# Reshaping a minibinder against a RiboL-PSP-HEPN protein

Our starting design was a 66-residue minibinder whose three helices lay against a largely helical face of its target, a RiboL-PSP-HEPN domain-containing protein from Lewinella sp. W8. Every structure and binding outcome here came from computation, not experiment.

The target sequence: MPNTRISGNYSRKEQDMIRSYVLLVHAEIESFFEERAKSKVESEFIKWKNKRKRSNTLLNLVAFLGAEIDWSKKKRTDKDQIQFRLNVLVTHFQNGVVQKNNGIKPDNLFKLLLPTGLEVADFDPTWLIEMENFGKDRGTIAHQPLSVQNTIDKVTEVDRIKNRILPEIAILDRLLSNK

The starting binder: MAKEFFEEFEKLDVKEYKKVYIKYLEYMRRNGFLKSDDEYERLLRAIDKNIEDLAEFLKEFLKDPK

Predicted starting complex, target first:
């Protein structure tokens, strides 16, 4: 197969590869935050079941989600009503928050991560602006006609992801481990 | 914020829990976490409906383990 490049075809092929890269990075980051939030809540609930440890994560679940569940239902055969209620909260978080999440803009991240124990102050404000813009760029790539899309510079995008997006994710992951 | 919210709960009796939740809800509205007046009213009604059961849960959940 000839590797001869026509300037317009080469530029369009490179743009398609860069666009695919951005979409994949976005999906990987979204999957990471969704799984991280889910696993944090699961692991802290397991600690309650095994050791009756009242962790900060469980306290935040009650604070953020407690008004939203129906507390009037009681399970007559359940000997541990606290554990039953915590399970309702954990299930609501997993099915009503994590599973329904779509995106990684700041409002998505707050809904996923504040109930698990992170606070607004734990997020770098410059990084939040970057995540808002990254989410908008992904939306344009995924849903807009090519005629309205800006050209993507590969070097700039790789630098944004590697040096401005990913490092703060690692910081948040470490912070969440300490919650 | 969530730590401050819980510290108020630990200090209050059941009749005061609703006031704390309403303060929290107003904080959320001021900071744009609630998108509509309909959502705010729904949460107010949910608090009214659930506050006694929630307070009963919190009394037991916040006790120190023996």
């Amino acid at each position: 197969m000839p590797n001869t490049r026509i300037s317009g075809n080469y530029s369009r092929k490179e743009q398609d590869m860069i666009r695919s890269y951005v979409l994949l990075v976005h999906a990987e980051i979204e999957s990471f935050f969704e799984e991280r939030a889910k696993s944090k809540v699961e692991s802290e609930f397991i600690k309650w079941k095994n050791k009756r440890k009242r962790s900060n994560t469980l306290l935040n679940l009650v604070a953020f989600l407690g008004a939203e569940i129906d507390w009037s239902k009681k399970k007559r055969t359940d000997k541990d009503q606290i554990q039953f209620r915590l399970n309702v909260l954990v299930t609501h978080f997993q099915n009503g928050v994590v599973q329904k999440n779509n995106g990684i803009k700041p409002d998505n991240l707050f809904k996923l991560l504040l109930p698990t124990g992170l606070e607004v102050a734990d997020f770098d404000p410059t990084w939040l602006i970057e995540m808002e813009n990254f989410g908008k760029d992904r939306g344009t790539i995924a849903h807009q006609p090519l005629s309205v899309q800006n050209t993507i510079d590969k070097v700039t995008e790789v630098d944004r992801i590697k040096n401005r997006i990913l490092p703060e994710i690692a910081i948040l992951d470490r912070l969440l481990s300490n919650k | 914020m969530a730590k401050e919210f819980f510290e108020e709960f630990e200090k209050l009796d059941v009749k005061e829990y609703k006031k704390v939740y309403i303060k929290y809800l107003e904080y959320m509205r001021r900071n744009g976490f609630l998108k509509s007046d309909d959502e705010y009213e729904r949460l107010l009604r949910a608090i009214d409906k659930n506050i006694e059961d929630l307070a009963e849960f919190l009394k037991e959940f916040l006790k120190d383990p023996k």

The binder's third helix made most of the contact. Its F57 and F61 sat among the target's W48, L58, L59, V62, I82 and L86, while its N50, D53 and L54 gathered around target W71. The first two helices rested on the target stretch from L59 to A67, and binder F33 reached from a loop to target F110.

A script chose the replacements, and each trial was built on and compared with the best design so far, the incumbent.

## Trial 1: F33->Y

In predicted binding, the F33->Y variant outperformed the starting design and became the incumbent. The phenylalanine had touched only target F110. Tyrosine also lay against F64, K111 and P115, and its backbone hydrogen-bonded to K111. That bond did not use the new hydroxyl, so the likelier explanation was a better-seated ring on this mostly nonpolar patch.

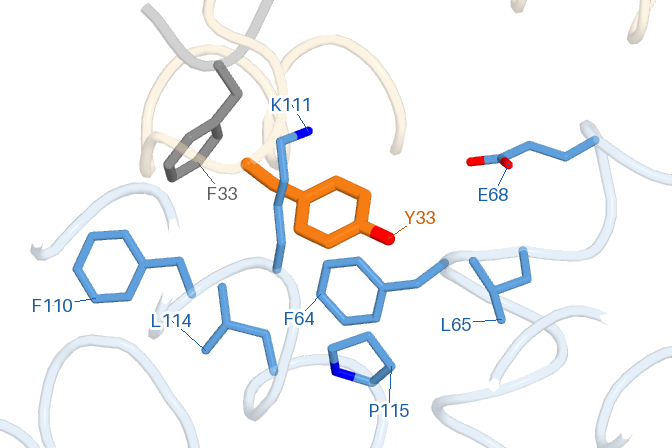
F33->Y, with the old side chain gray, the new one orange and target residues blue, including F64, F110, K111 and P115. In every panel, a dashed line is a polar contact in that particular model; the discussion ignores those that don't recur across predictions.

## Trial 2: Y24->F/N50->Y

For Y24->F/N50->Y, predicted affinity rose sharply, and both replacements were carried forward. Binder position 24 lost its hydroxyl but stayed against target A63 and F64. At position 50, asparagine had bonded to the backbone of target I69; tyrosine instead bonded to D70 and rested on both D70 and W71. Binder F61 also picked up target L58. A broad ring with a polar tip plausibly suited that target loop, although this trial could not divide the credit.

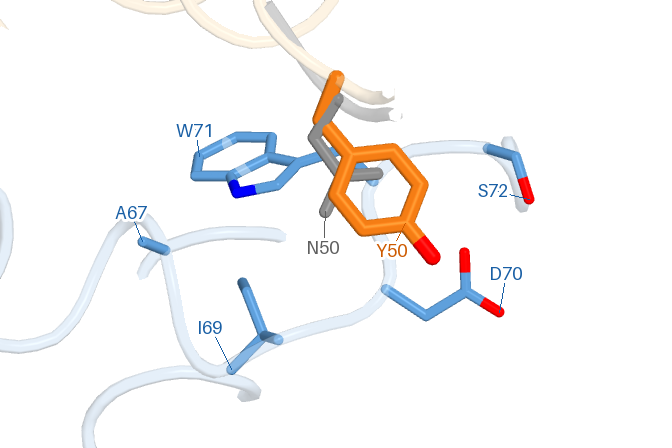
N50->Y beside target I69, D70 and W71.

## Trial 3: K66->E

The K66->E variant's affinity was estimated to be close to that of the incumbent, which stayed. Neither side chain at the binder's last position held a lasting contact with the target, which probably explained why reversing the charge mattered so little.

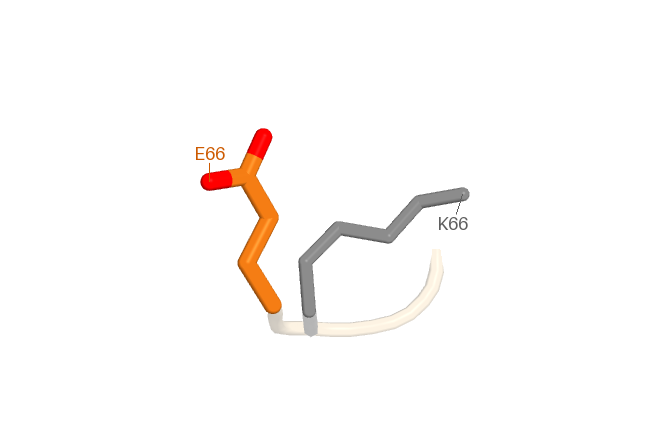
K66->E, with no target residue near enough to be drawn.

## Trial 4: F61->N

The F61->N variant underperformed the incumbent by a wide margin in modelled binding and was dropped. From the third helix, phenylalanine had filled a pocket formed by target W48, R54, L58, L59, V62, I82 and L86. With asparagine, the binder could not be placed reliably. A small polar amide was presumably a poor substitute for a ring among so much hydrocarbon.

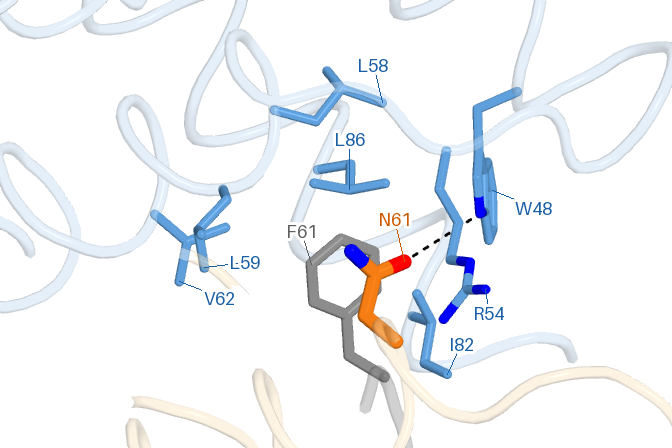
F61->N among target W48, L58, L59, V62, I82 and L86.

## Trial 5: F24->W/F61->G

For F24->W/F61->G, computed affinity fell steeply, and the incumbent stood. Tryptophan added bulk where binder F24 had met target A63 and F64, while glycine removed the pocket-filling side chain altogether. No trustworthy binding arrangement emerged. The previous trial made the loss of F61 the natural suspect, but the tryptophan's own effect remained unknown.

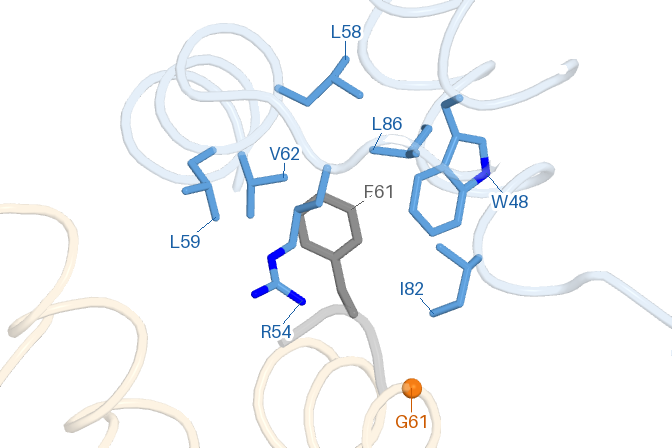
F61->G, laid onto the earlier design's pose, with target W48, L59, V62 and I82.

## Trial 6: E60->Q

The estimated affinity of E60->Q was about that of the incumbent, so it was not kept. Both side chains leaned from the third helix onto target I82, suggesting that this contact did not need a charge. Elsewhere, binder L54 gained target G66, and binder Y21 lost its hydrogen bond to the backbone of target A63.

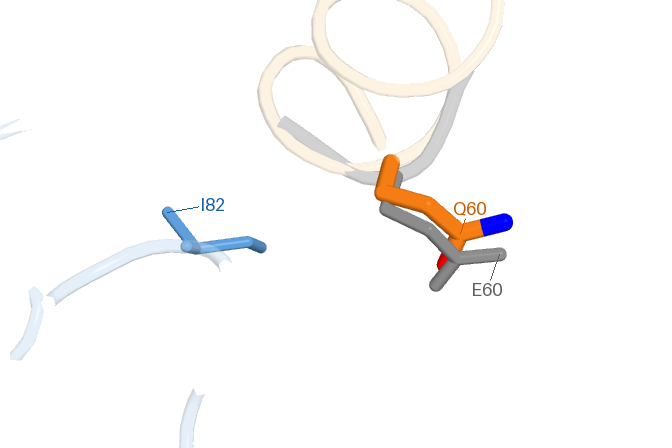
E60->Q next to target I82.

## Trial 7: F24->V/L62->M

Predicted binding of F24->V/L62->M paralleled the incumbent's, and neither replacement was retained. Valine kept target A63 but no longer reached F64. Methionine preserved position 62's backbone bond to target R54 and added packing against R54 and L59. Binder M1 also met target F64, and binder Y21 bonded to the backbone of target G66. Gains may have offset the loss, or both replacements may have been neutral.

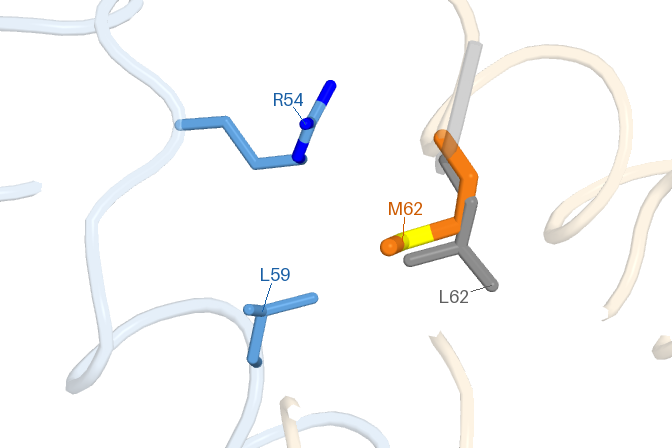
L62->M beside target R54 and L59.

## Trial 8: F61->E

For F61->E, expected affinity dropped far below the incumbent's, and the variant was discarded. The ring that had nestled against target W48 and its aliphatic neighbours was gone, and no dependable pose remained. Although target R54 offered a positive charge nearby, burying a carboxylate in that oily pocket probably cost more than any pairing could repay.

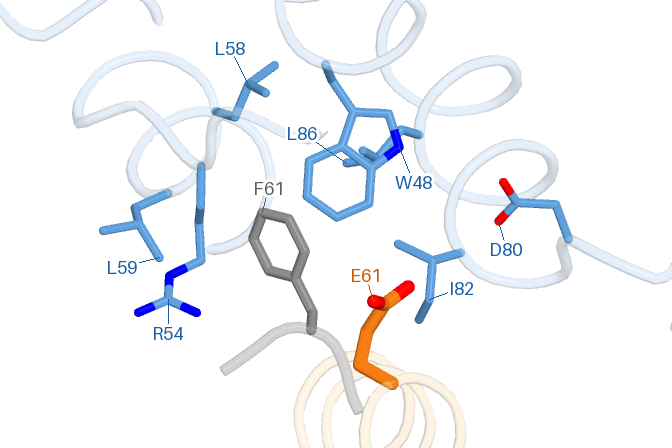
F61->E, laid onto the earlier design's pose, among target W48, R54, L59, I82 and L86.

## Trial 9: F24->Y/Y50->M

The F24->Y/Y50->M variant's affinity was estimated to be lower than the incumbent's, and it was set aside. The restored tyrosine at binder position 24 still met target A63 and F64. Methionine touched target A67 and W71 but gave up both the packing and the hydrogen bond with D70. Nearby, binder Y21 shifted toward target A67, which binder A46 and I47 released. Losing D70 was a plausible cause, though position 50 was not tested alone.

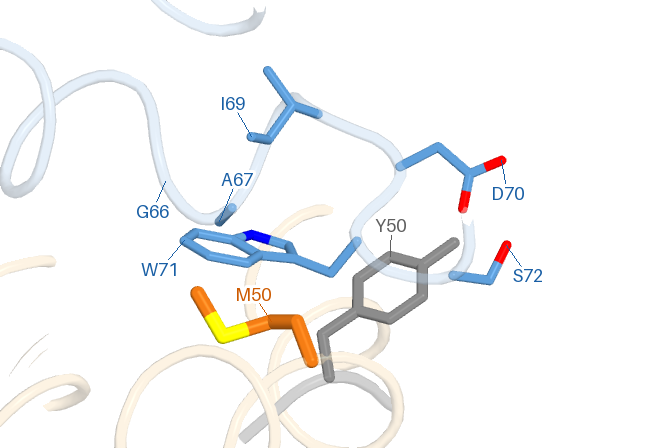
Y50->M near target A67, D70 and W71.

## Trial 10: D53->M

In modelled binding, D53->M underperformed the incumbent and was not adopted. Methionine kept this third-helix position against target W71 and added S72, but binder F61 lost touch with target I82. A disturbance at that pocket may have outweighed the extra contact at the rim.

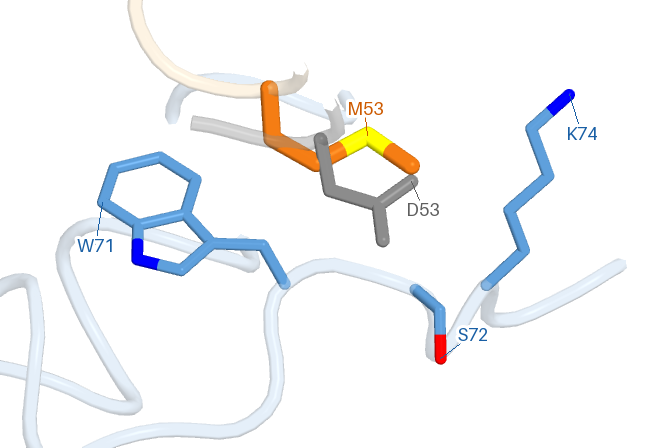
D53->M beside target W71, S72 and K74.

## Trial 11: Y33->K

For Y33->K, predicted affinity fell a long way, so tyrosine stayed. In the incumbent, this loop residue covered target F64, F110, K111, L114 and P115; with lysine, the binder's placement became uncertain. A flexible charged chain likely could not replace the flat ring, particularly beside the target's own positive K111.

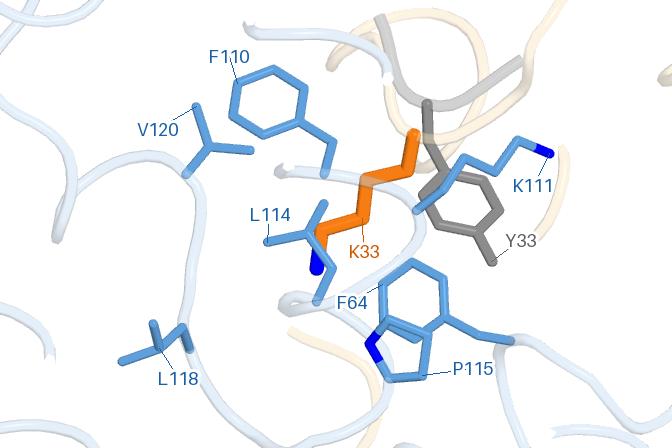
Y33->K, laid onto the earlier design's pose, with target F64, F110, K111, L114 and P115.

## Trial 12: Y21->I

The affinity estimated for Y21->I was below that of the incumbent, which held its place. From the second helix, tyrosine had rested on target A63 and hydrogen-bonded to the backbone of V62 and A63. Isoleucine made no persistent contact, presumably because it lacked both the reach and the hydroxyl. Binder A46 and F61 also lost target A67 and L58, respectively.

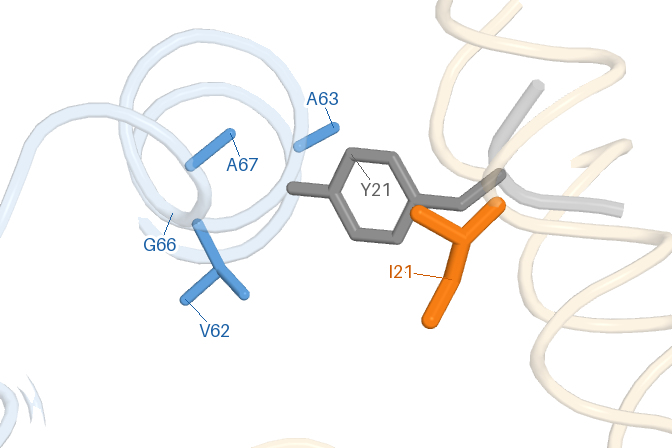
Y21->I facing target V62, A63, G66 and A67.

## Trial 13: F6->W

The F6->W variant roughly matched the incumbent in computed binding and was not carried forward. In the incumbent, this first-helix phenylalanine touched target A63. Tryptophan added L59 and V62 and bonded to the L59 backbone, while binder Y21 gained a bond to the backbone of target G66. The contacts did not explain why this brought no benefit.

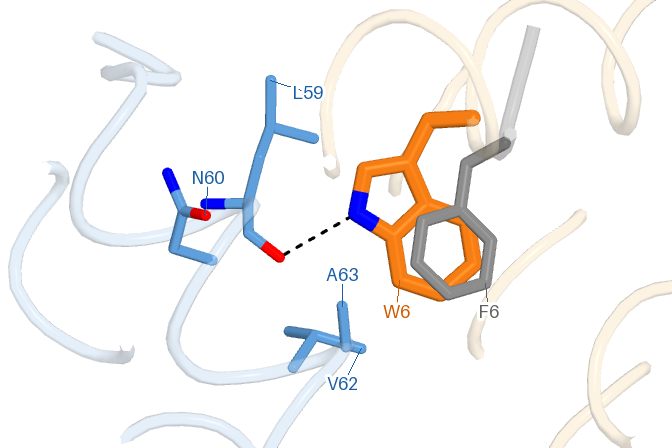
F6->W against target L59, V62 and A63.

## Trial 14: L62->E

For L62->E, modelled affinity fell sharply, and leucine was retained. The backbone bond from this third-helix position to target R54 survived, but distant contacts changed. Binder Y50 gained target V62, G66 and A67, binder Y21 lost its V62 bond and A63 packing, and binder R42 lost its salt bridge to target E68. Since methionine had been tolerated in a paired trial, a charge near target L59 may have unsettled how the binder sat.

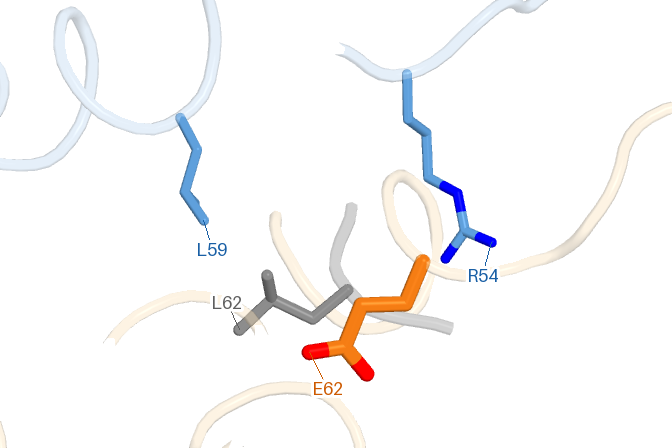
L62->E near target R54 and L59.

## Trial 15: L58->M

The L58->M variant's affinity was estimated to be higher, making it the new incumbent. The binder's leucine, in the third helix, had only grazed target V62. Methionine settled against both V62 and L59, its longer, unbranched chain apparently closing a gap over this nonpolar surface. Meanwhile, binder L54 gained target G66 and binder I47 left target A67.

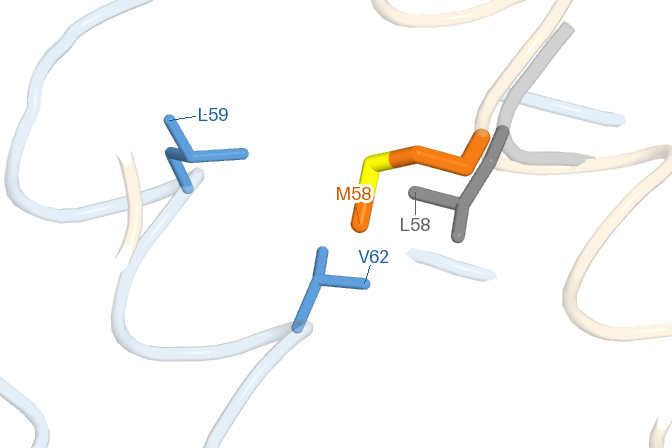
L58->M against target L59 and V62.

## Trial 16: K18->R/A46->F

The K18->R/A46->F variant was predicted to underperform the incumbent and was dropped. Binder position 18, in the second helix, had no stable contact before or after. At position 46, phenylalanine reached only target A67, as alanine had, and binder Y21 lost its bond to the backbone of target V62. Crowding by the ring was possible, but the two replacements were not separated.

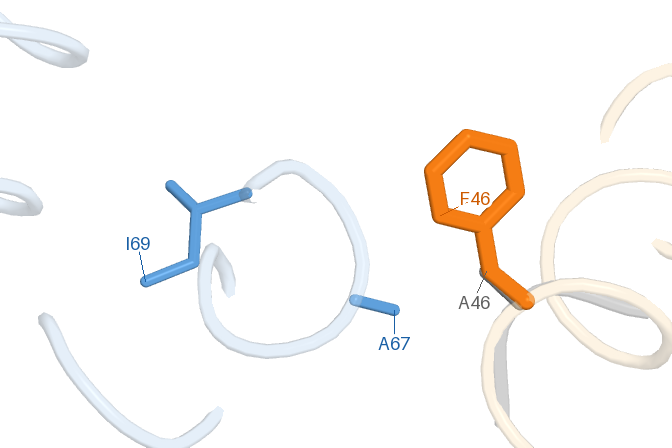
A46->F beside target A67 and I69.

## Trial 17: D64->Q

For D64->Q, predicted affinity rose, and the variant took over as incumbent. This aspartate in the binder's tail had paired with target R54 at the start, but by now had no regular partner. Glutamine lay against target W48 and I82, hydrogen-bonded to R52, and used its backbone to bond to R54. Binder P65 and K66 also engaged R54 as binder K63 let go; binder F61 gained target V62, and E60 lost target I82. A neutral amide probably tolerated the pocket's nonpolar edge better than a short, charged side chain.

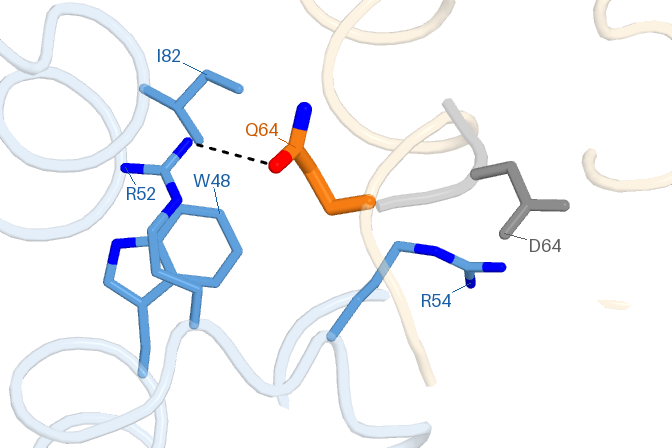
D64->Q, with the old binder laid onto the new pose, near target W48, R52, R54 and I82.

## Trial 18: A46->N/K66->E

The A46->N/K66->E variant's affinity was estimated to be near the incumbent's, and it was not kept. Asparagine exchanged alanine's packing on target A67 for a hydrogen bond to its backbone. Glutamate turned a like-charge encounter with target R54 into a salt bridge. The backbone of binder M1 gained a bond to target E119, while that of binder Y33 lost its bond to target K111. Competition from water may have limited the value of the new polar contacts.

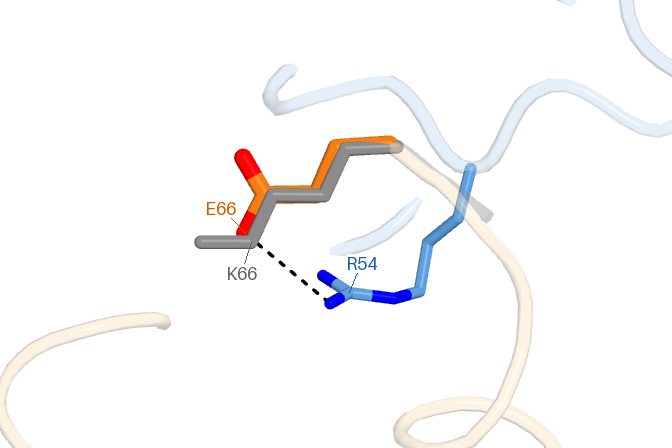
K66->E beside target R54.

## Y24->F/F33->Y/N50->Y/L58->M/D64->Q

The best design overall was the incumbent from trial 17. It carried these five replacements, had a confidently modelled interface, and was predicted to bind far better than the start.

The final binder: MAKEFFEEFEKLDVKEYKKVYIKFLEYMRRNGYLKSDDEYERLLRAIDKYIEDLAEFMKEFLKQPK

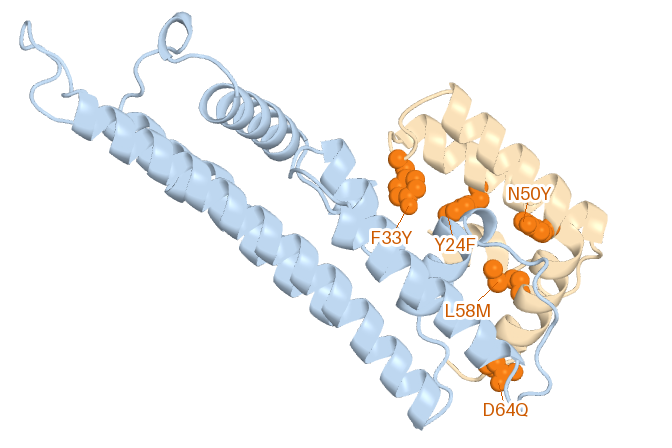
The whole final complex, with the target pale blue, the binder pale orange and the side chains that differ from the start as orange spheres.

So what did this target want from a binder? The predictions favored two aromatic anchors: binder F61 in the pocket around target W48, V62 and I82, and binder Y33 on the patch around target F64, F110 and P115. Binder F57 packed broadly beside F61 but was never varied. They also favored binder Y21, reaching the target backbone at V62 and A63, and the pairing of binder F24 on target F64 with binder Y50 on target D70 and W71. Around F61, they preferred a flexible nonpolar methionine at binder position 58, a hydrophobic side chain at 62, and a neutral glutamine at 64.

Above all, the predictions argued against polar or tiny residues at binder position 61, lysine at 33 and glutamate at 62. Isoleucine at 21 and methionine at 53 were also disfavored, while a larger ring at 6 or a reversed charge at 66 brought no clear predicted gain.